Designing a nanobody against a fish C-type lectin domain

The target is a C-type lectin domain-containing protein from Scleropages formosus, and the sequence shown may be just one domain of it. The binder is a 124-residue nanobody. None of these designs has been made or tested, so every structure and binding effect is a computed prediction.

Target sequence: MTLMLFLFDSWNPCFKFLHLYLPADLCGPCPWGWQRLNSKCYYISKHGKLHWDDSKQYCSKHRAHLVIINSEEEKNFINKHIASDYWIGLYREAWMRAWTWVDNTPLGENRFWQKGQPGNLYYYSKECVISNAAGWKKESCYSHNFWVCETEALIF

Starting nanobody: QVQLVESGGGLVQTGDSLRLSCAASGRTFGIRAMGWFRQAPGKERELVAAISLSQGNTYYADFAKGRFTISRDNAKNMLYLRMSSLKPEDTAVYYCAAAEDSYTSDGYKEIFYWGQGTQVTVSS

The predicted pose of the binder on its target:
């Protein structure tokens, strides 16, 4: 029986460990210490602060990425678990004008900027984005902040 | 250490074209963006065009749109600026620039590299 758990079924990530076909809303638990919303898992850092690039690499080492906030529901969920500023996966490369998510997609219509943000851009430097209860704020990528990672939930 | 060397500047007539080249050498693997800047006498240095090495997307200043094209050759570590329909107001020193993400034991920092510049002069 244990050997059968390594024979993946590729129909749905939530079903890949079993021959049973379960509804997607029965996705398994997130990794230990991660928070679940719908089919996604979030790591919300509690200890230490990192630069944006180090935060991005932390998420990658855990088979995740810095959070991509696509809805108010997602933003509100994360904010219930952290009161401090946290890095999200939004950045603007040096000398560019466009904001980009870490999955290489452009910033879409779901935007949660704080009042007056992002304001005047400092085009010489890469700029990154923190989030908090007030919404998004641009920040130097070299500042130290908490961070949030995101990945897909698994089903067992 | 990244070194940038520009070439291709010179004296041209209004309406002419030029191609500027920038050879990048040294430890280039941390370069995340490259660009062309210009500085006319008595003016601040201004961005002309830039390219993201991670995504390949580009930016052009308003005065450059439709006339200038930035491109790169990754195999040769070359950055180009093709300038067409040149005007006297394009007269400036043109600089190649690169932005690097540098990771040290003291942490992360962004480093900027600049070439020495190449003069472009557009006569009436």

The site is mostly loops. It includes the target's stretch from Glu93 to Arg97, with the large aromatic Trp95 in the middle, along with Asn104, Tyr124 to Lys126, Tyr142 and a patch around His51 and Asp53. Residues are numbered sequentially along each chain, not by an antibody scheme. All mutations are in the nanobody, whose binding loops are CDR1, CDR2 and CDR3. Each design is compared with the parent sequence, meaning the best one so far.

Problem. What does Gly35→Gln in CDR1 do?

Solution. Predicted binding is far weaker. Gly35 lies at the edge of the target's Trp95, and with glutamine the complex cannot be modelled reliably. There is probably too little room for a long side chain here.

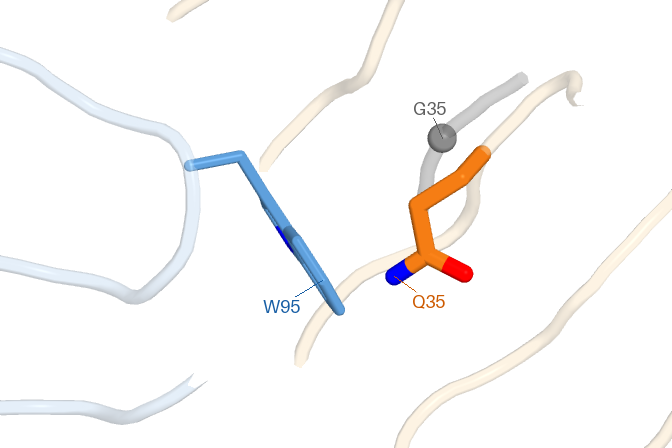
Gly35→Gln beside the target's Trp95, with the old side chain gray, the new one orange and target residues blue. Each close-up shows one of several predicted models, with close polar atoms joined by dashes; the text follows the consensus of the predictions, so the two can differ.

Problem. How does the CDR2 pair Ser54→Asn and Gln55→Asn fare?

Solution. It is predicted to boost binding, and the design becomes the parent sequence. Ser54 only grazes the target's Tyr91, whereas Asn54 hydrogen-bonds to it. Shortening residue 55 loosens its contact with the target's Thr100 and Asn104. The new bond may outweigh that loss, though neither mutation is tried alone.

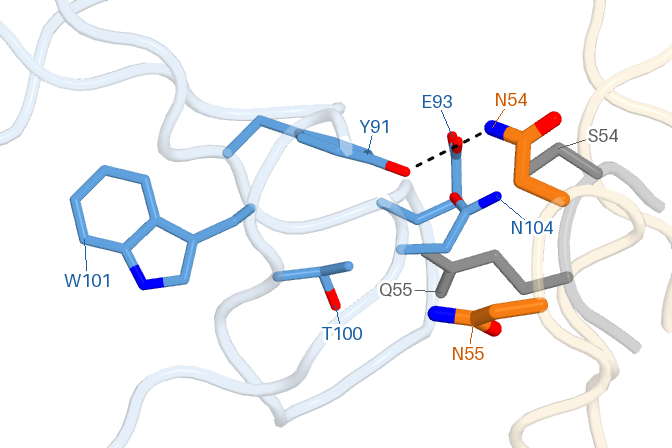
Ser54→Asn and Gln55→Asn with the target's Tyr91, Glu93, Thr100 and Asn104.

Problem. What follows from Glu110→Tyr and Phe112→Val in CDR3?

Solution. The design scores below the parent sequence. Glu110, although near the like-charged target Glu93, hydrogen-bonds to the target's Ser125 and Lys126 backbone. Tyrosine trades those bonds for packing against Ala94, Ser125 and Tyr142. Val112 still meets Trp95, but has no ring to offer it. Either change could be responsible.

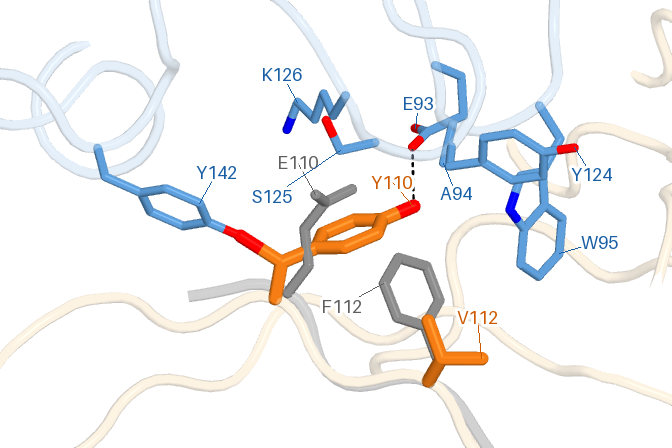
Glu110→Tyr and Phe112→Val near the target's Trp95, Ser125, Lys126 and Tyr142.

Problem. What is the effect of Arg32→Ser in CDR1 with Ala50→Leu in CDR2?

Solution. The modelled interface deteriorates sharply, leaving no dependable bound structure. In the parent sequence, Arg32 forms a salt bridge with the target's Glu93, and Ala50 rests against Trp95. Serine cannot make that bridge, and leucine may crowd the tryptophan.

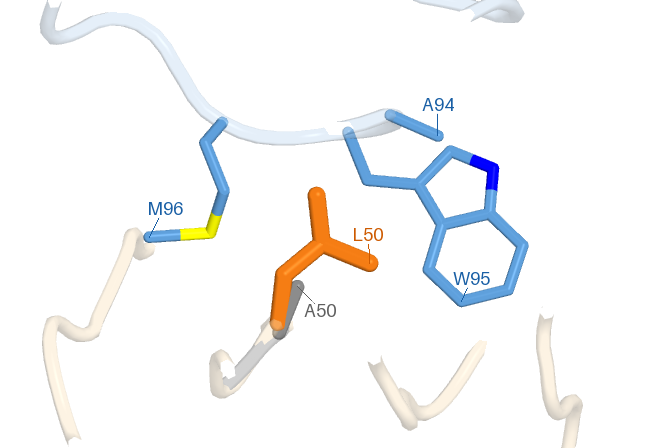
Ala50→Leu overlaid on the parent's pose, with the target's Ala94, Trp95 and Met96.

Problem. How does Ala99→Ile in CDR3 compare?

Solution. It is predicted to diminish binding. Both side chains contact the target's Trp95, but the nanobody loses Asp101's salt bridge to Lys126 and Glu110's hydrogen bond to Ser125. The bulkier residue seems to nudge CDR3 away from its polar partners.

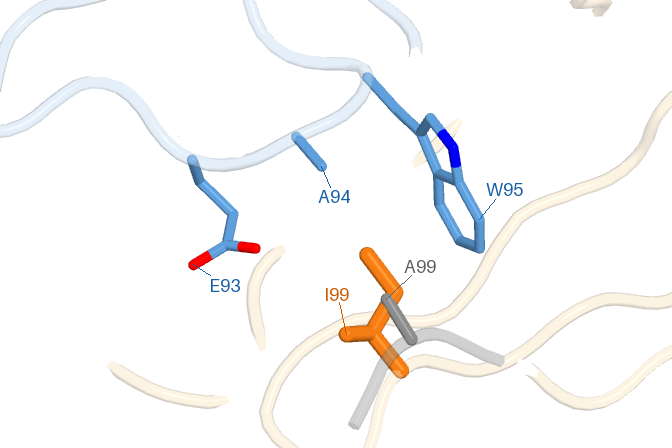
Ala99→Ile beside the target's Glu93, Ala94 and Trp95.

Problem. What happens with Ala33→Leu in CDR1 and Ser52→Tyr in CDR2?

Solution. Predicted binding is weaker. Ala33 touches the target's Glu93 and Trp95, while leucine keeps only Trp95. Tyr52 gains a hydrogen bond to Glu93, which serine hardly reaches. However, the nanobody's Tyr59 loses its hold on the target's Arg97, and Asp101 loses its bridge to Lys126, suggesting that the added bulk shifts the binder.

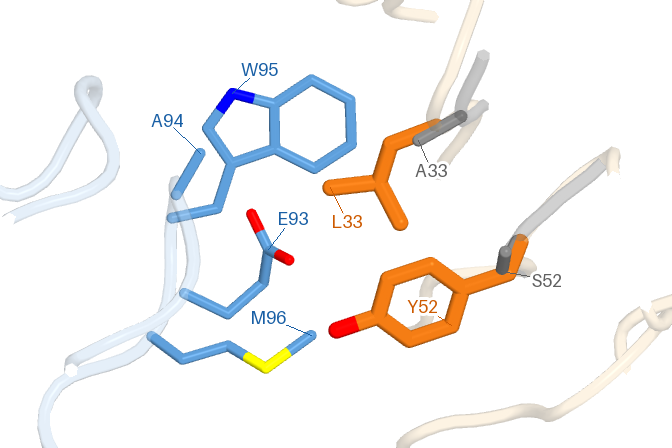
Ala33→Leu and Ser52→Tyr near the target's Glu93, Trp95 and Met96, with the old binder overlaid on the new pose.

Problem. How do Asp101→Gln and Glu110→Tyr in CDR3 perform together?

Solution. The design scores far below the parent sequence, and its placement on the target is uncertain. Both original acids engage the target's Lys126, Asp101 through a salt bridge and Glu110 through the backbone. Replacing both plausibly leaves this part of CDR3 unanchored.

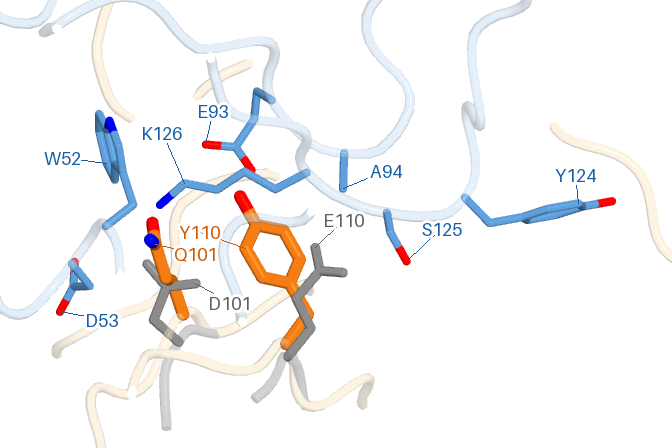
Asp101→Gln and Glu110→Tyr overlaid on the parent's pose, with the target's Asp53, Glu93, Ser125 and Lys126.

Problem. What comes of Asn57→Arg in CDR2 with Phe112→His in CDR3?

Solution. The modelled interface improves, making this the new parent sequence. Asn57 only brushes the target's Met96, but the longer arginine hydrogen-bonds to the Asn104 backbone. Histidine keeps a ring against Trp95 and adds contact with Tyr124, including a backbone hydrogen bond that phenylalanine's ring cannot make. The nanobody's Asp101 also gains a bond to Tyr142. Either mutation, or both, may supply the benefit.

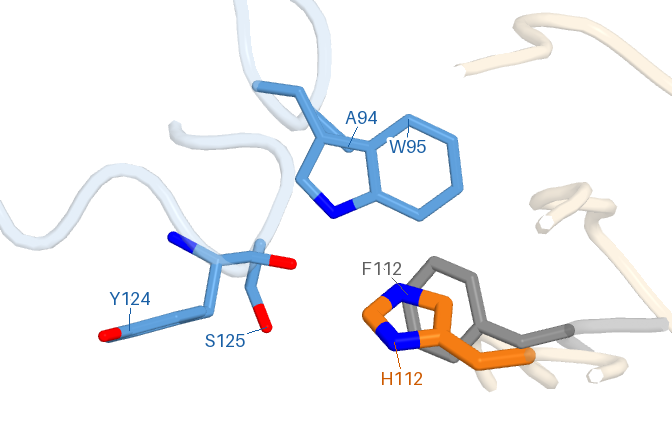
Phe112→His with the target's Trp95, Tyr124 and Ser125.

Problem. What do Gly35→Val in CDR1 and Lys109→Val in CDR3 do?

Solution. They are predicted to be severely damaging, and no trustworthy complex emerges. Gly35 only just meets the target's Trp95, as Lys109 does Tyr142. Crowding at position 35 would fit the glutamine result, but the loss of the lysine could matter as well.

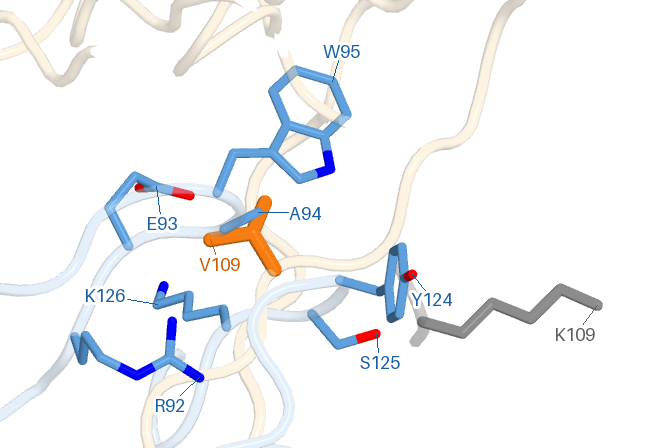
Lys109→Val overlaid on the parent's pose, near the target's Glu93, Trp95, Ser125 and Lys126.

Problem. How does Arg32→Thr in CDR1 fare alongside Tyr108→Trp in CDR3?

Solution. The pair is predicted to diminish binding. Trp108 keeps the tyrosine's contacts with the target's His51 and Tyr142, adds Asp53 and hydrogen-bonds to Asp54. Threonine, however, gives up the salt bridge to Glu93. The nanobody's Ser52 and Asn54 now hydrogen-bond to that glutamate, but these gains apparently do not compensate.

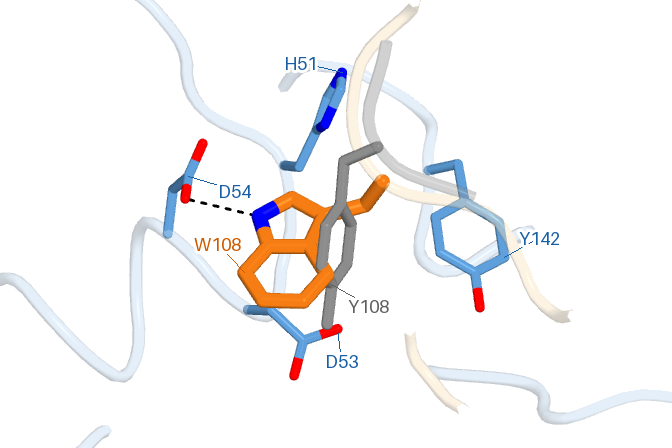
Tyr108→Trp with the target's His51, Asp53, Asp54 and Tyr142.

Problem. What is the result of Arg32→Lys in CDR1 and Tyr103→Asp in CDR3?

Solution. Predicted binding is much weaker, with no reliable arrangement of the two proteins. Lysine retains the charge but may not reproduce arginine's fit against the target's Glu93 and Lys126. Tyr103 skims the target's His51 and Asp54, so an aspartate there could be repelled by that acidic patch.

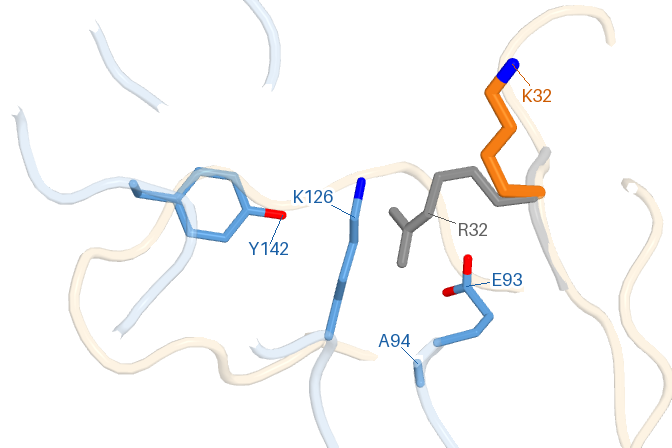
Arg32→Lys overlaid on the parent's pose, with the target's Glu93, Lys126 and Tyr142.

Problem. What about Asp101→Gly and Tyr103→Asn in CDR3?

Solution. These are predicted to be tolerated, with little change, and the parent sequence stays. Neither new residue keeps a steady target contact. Asp101's hydrogen bond to the target's Tyr142 goes, but so does its unfavorable closeness to Asp53, and the nanobody's Arg32 and Glu110 now bond to Tyr142. Tyr103's faint contacts seem dispensable.

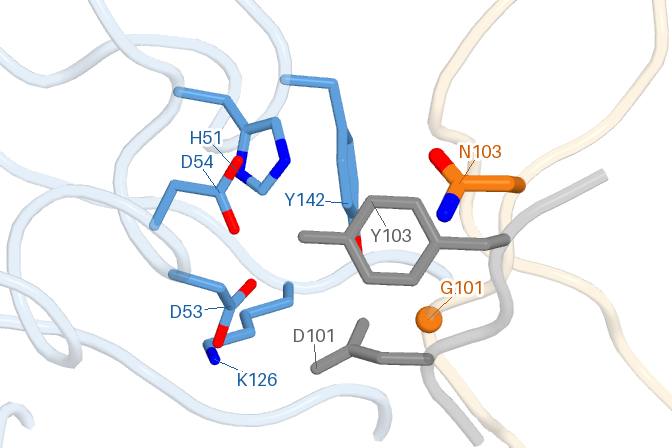
Asp101→Gly and Tyr103→Asn near the target's His51, Asp53, Asp54 and Tyr142.

Problem. How do Asn55→Gly in CDR2 and Lys109→Arg in CDR3 affect the design?

Solution. It scores about level with the parent sequence, which is kept. Glycine gives up contact with the target's Asn104, while the nanobody's Ala50 picks up Met96. Arginine preserves both the lysine's charge and its light touch on Tyr142, so little appears to change there.

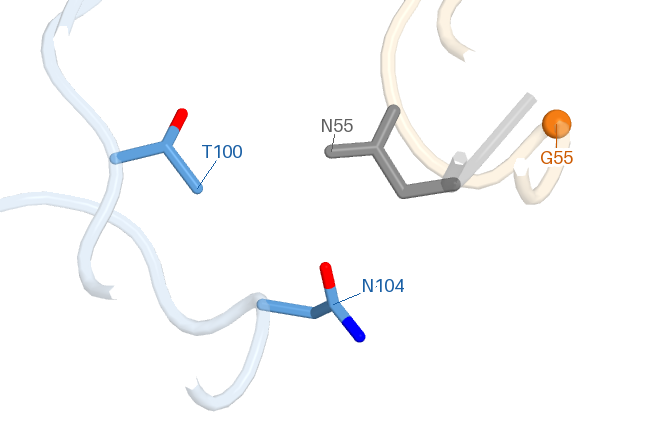
Asn55→Gly beside the target's Thr100 and Asn104.

Problem. What does Glu110→Trp in CDR3 do?

Solution. The modelled interface deteriorates badly, and the binder finds no convincing position. Glu110 fits against the target's Ser125 and Tyr142 and hydrogen-bonds to Ser125 and the Lys126 backbone. Together with the tyrosine designs, this suggests that a large ring cannot stand in for the carboxylate.

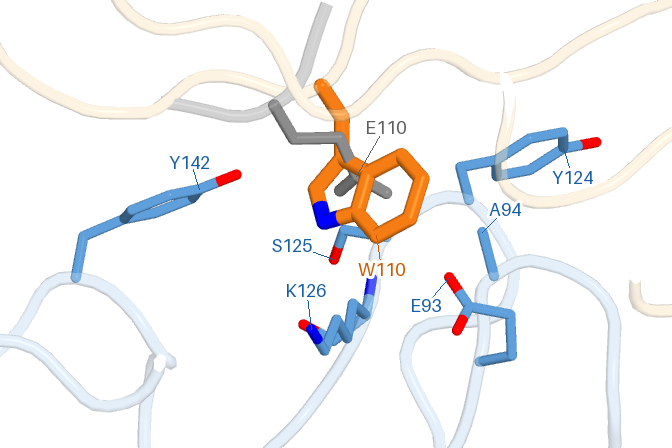
Glu110→Trp among the target's Glu93, Ser125, Lys126 and Tyr142.

Problem. What is the effect of Lys109→Met in CDR3?

Solution. It is predicted to diminish binding greatly, and the complex is no longer modelled with confidence. Lys109's slight contact with the target's Tyr142 does not explain this. Since the arginine design holds level and the valine design falls, positive charge may matter here, perhaps in shaping the loop.

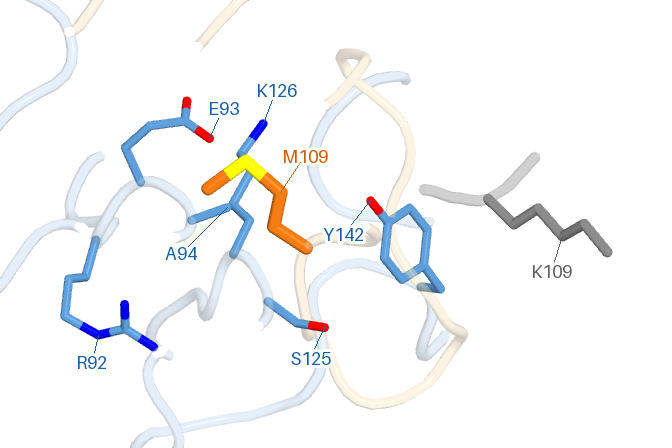
Lys109→Met overlaid on the parent's pose, with the target's Glu93, Lys126 and Tyr142.

Problem. How does Ala33→Val in CDR1 fare?

Solution. It is predicted to be advantageous and is carried into the parent sequence. Valine touches the same target residues as alanine, Glu93 and Trp95, so no new partner accounts for the gain. Its compact branch may fill the space more snugly, where the longer leucine, tried with Tyr52, loses Glu93.

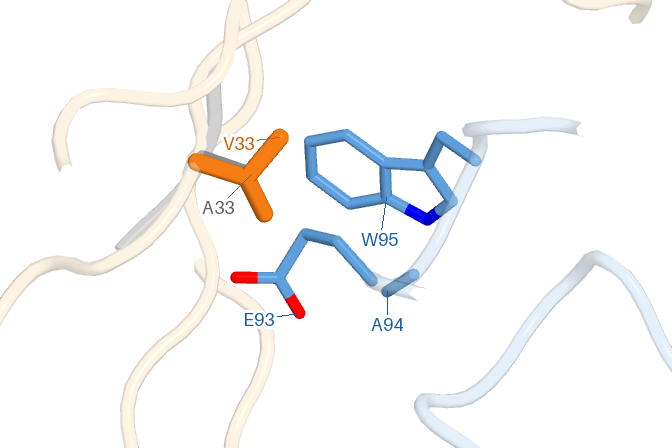
Ala33→Val beside the target's Glu93, Ala94 and Trp95.

Problem. What follows from Ala98→Pro and Ala99→Asn in CDR3?

Solution. The design scores far below the parent sequence and yields no credible bound model. Ala99 lies against the target's Trp95, with Ala98 at the fringe. Proline may distort the base of the loop, while asparagine, like isoleucine, may be too large for position 99.

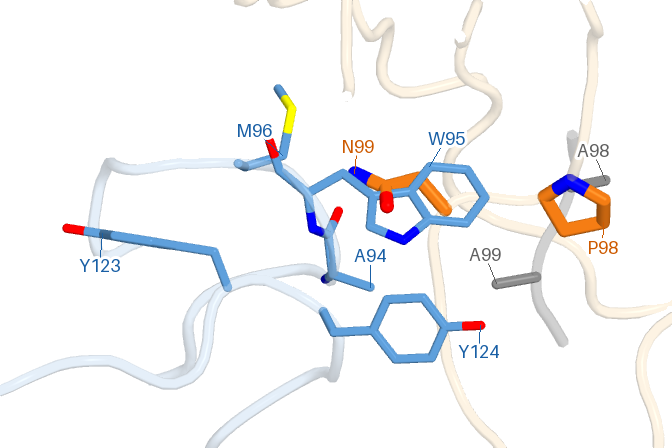
Ala98→Pro and Ala99→Asn overlaid on the parent's pose, with the target's Trp95 and Tyr124.

Problem. What happens with Ala50→Asp in CDR2 and Ala97→Val in CDR3?

Solution. Predicted binding is far weaker, and the binder's position is unresolved. Both alanines line the pocket for the target's Trp95. Aspartate would probably bury a charge there and valine would narrow the space, but their effects cannot be separated.

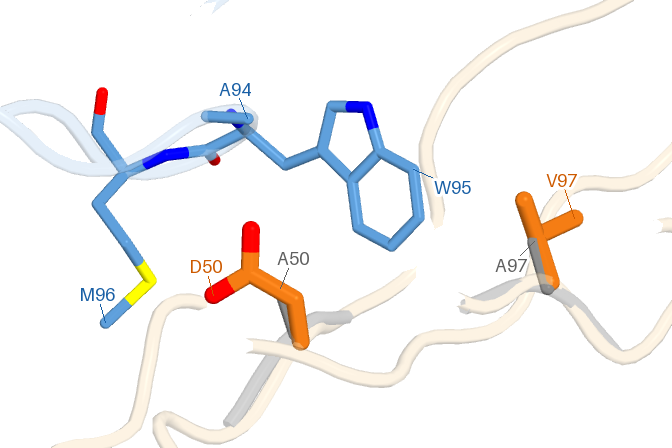
Ala50→Asp and Ala97→Val overlaid on the parent's pose, with the target's Ala94, Trp95 and Met96.

The best design overall carries Ala33→Val, Ser54→Asn, Gln55→Asn, Asn57→Arg and Phe112→His. Its predicted binding is much stronger than that of the starting nanobody, and its interface is modelled with confidence.

Final nanobody: QVQLVESGGGLVQTGDSLRLSCAASGRTFGIRVMGWFRQAPGKERELVAAISLNNGRTYYADFAKGRFTISRDNAKNMLYLRMSSLKPEDTAVYYCAAAEDSYTSDGYKEIHYWGQGTQVTVSS

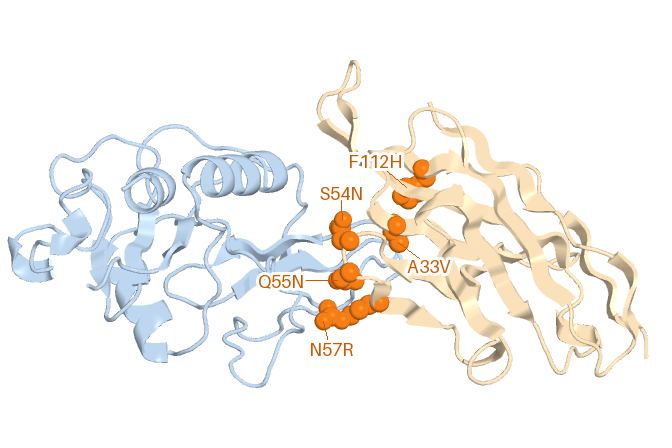
The whole final complex, with the target pale blue, the binder pale orange and side chains that differ from the start as orange spheres.

Above all, the predictions favor a close-fitting, largely nonpolar pocket for the target's Trp95. The nanobody builds it from Val33, framework residues Phe37 and Leu47, alanines 50, 97 and 99, and His112, with Gly35 leaving room at the edge.

Around that pocket, they favor well-placed polar side chains: Arg32 for the target's Glu93, Glu110 for Ser125 and Lys126, and a hydrogen-bonding ring at 112 for Tyr124. Arg57 reaches the target's Asn104 backbone, Tyr59 holds Arg97, and Tyr108 covers His51, Asp53 and Tyr142. Position 109 appears to need a positive charge, while 55, 101 and 103 accept some neutral replacements.

The predictions argue against bulk at 35 and 99, large rings at 110 and methionine at 109. Less certainly, because the evidence comes from paired mutations, they also disfavor replacing Arg32, enlarging 50 or 97, putting proline at 98 or adding an acid at 103.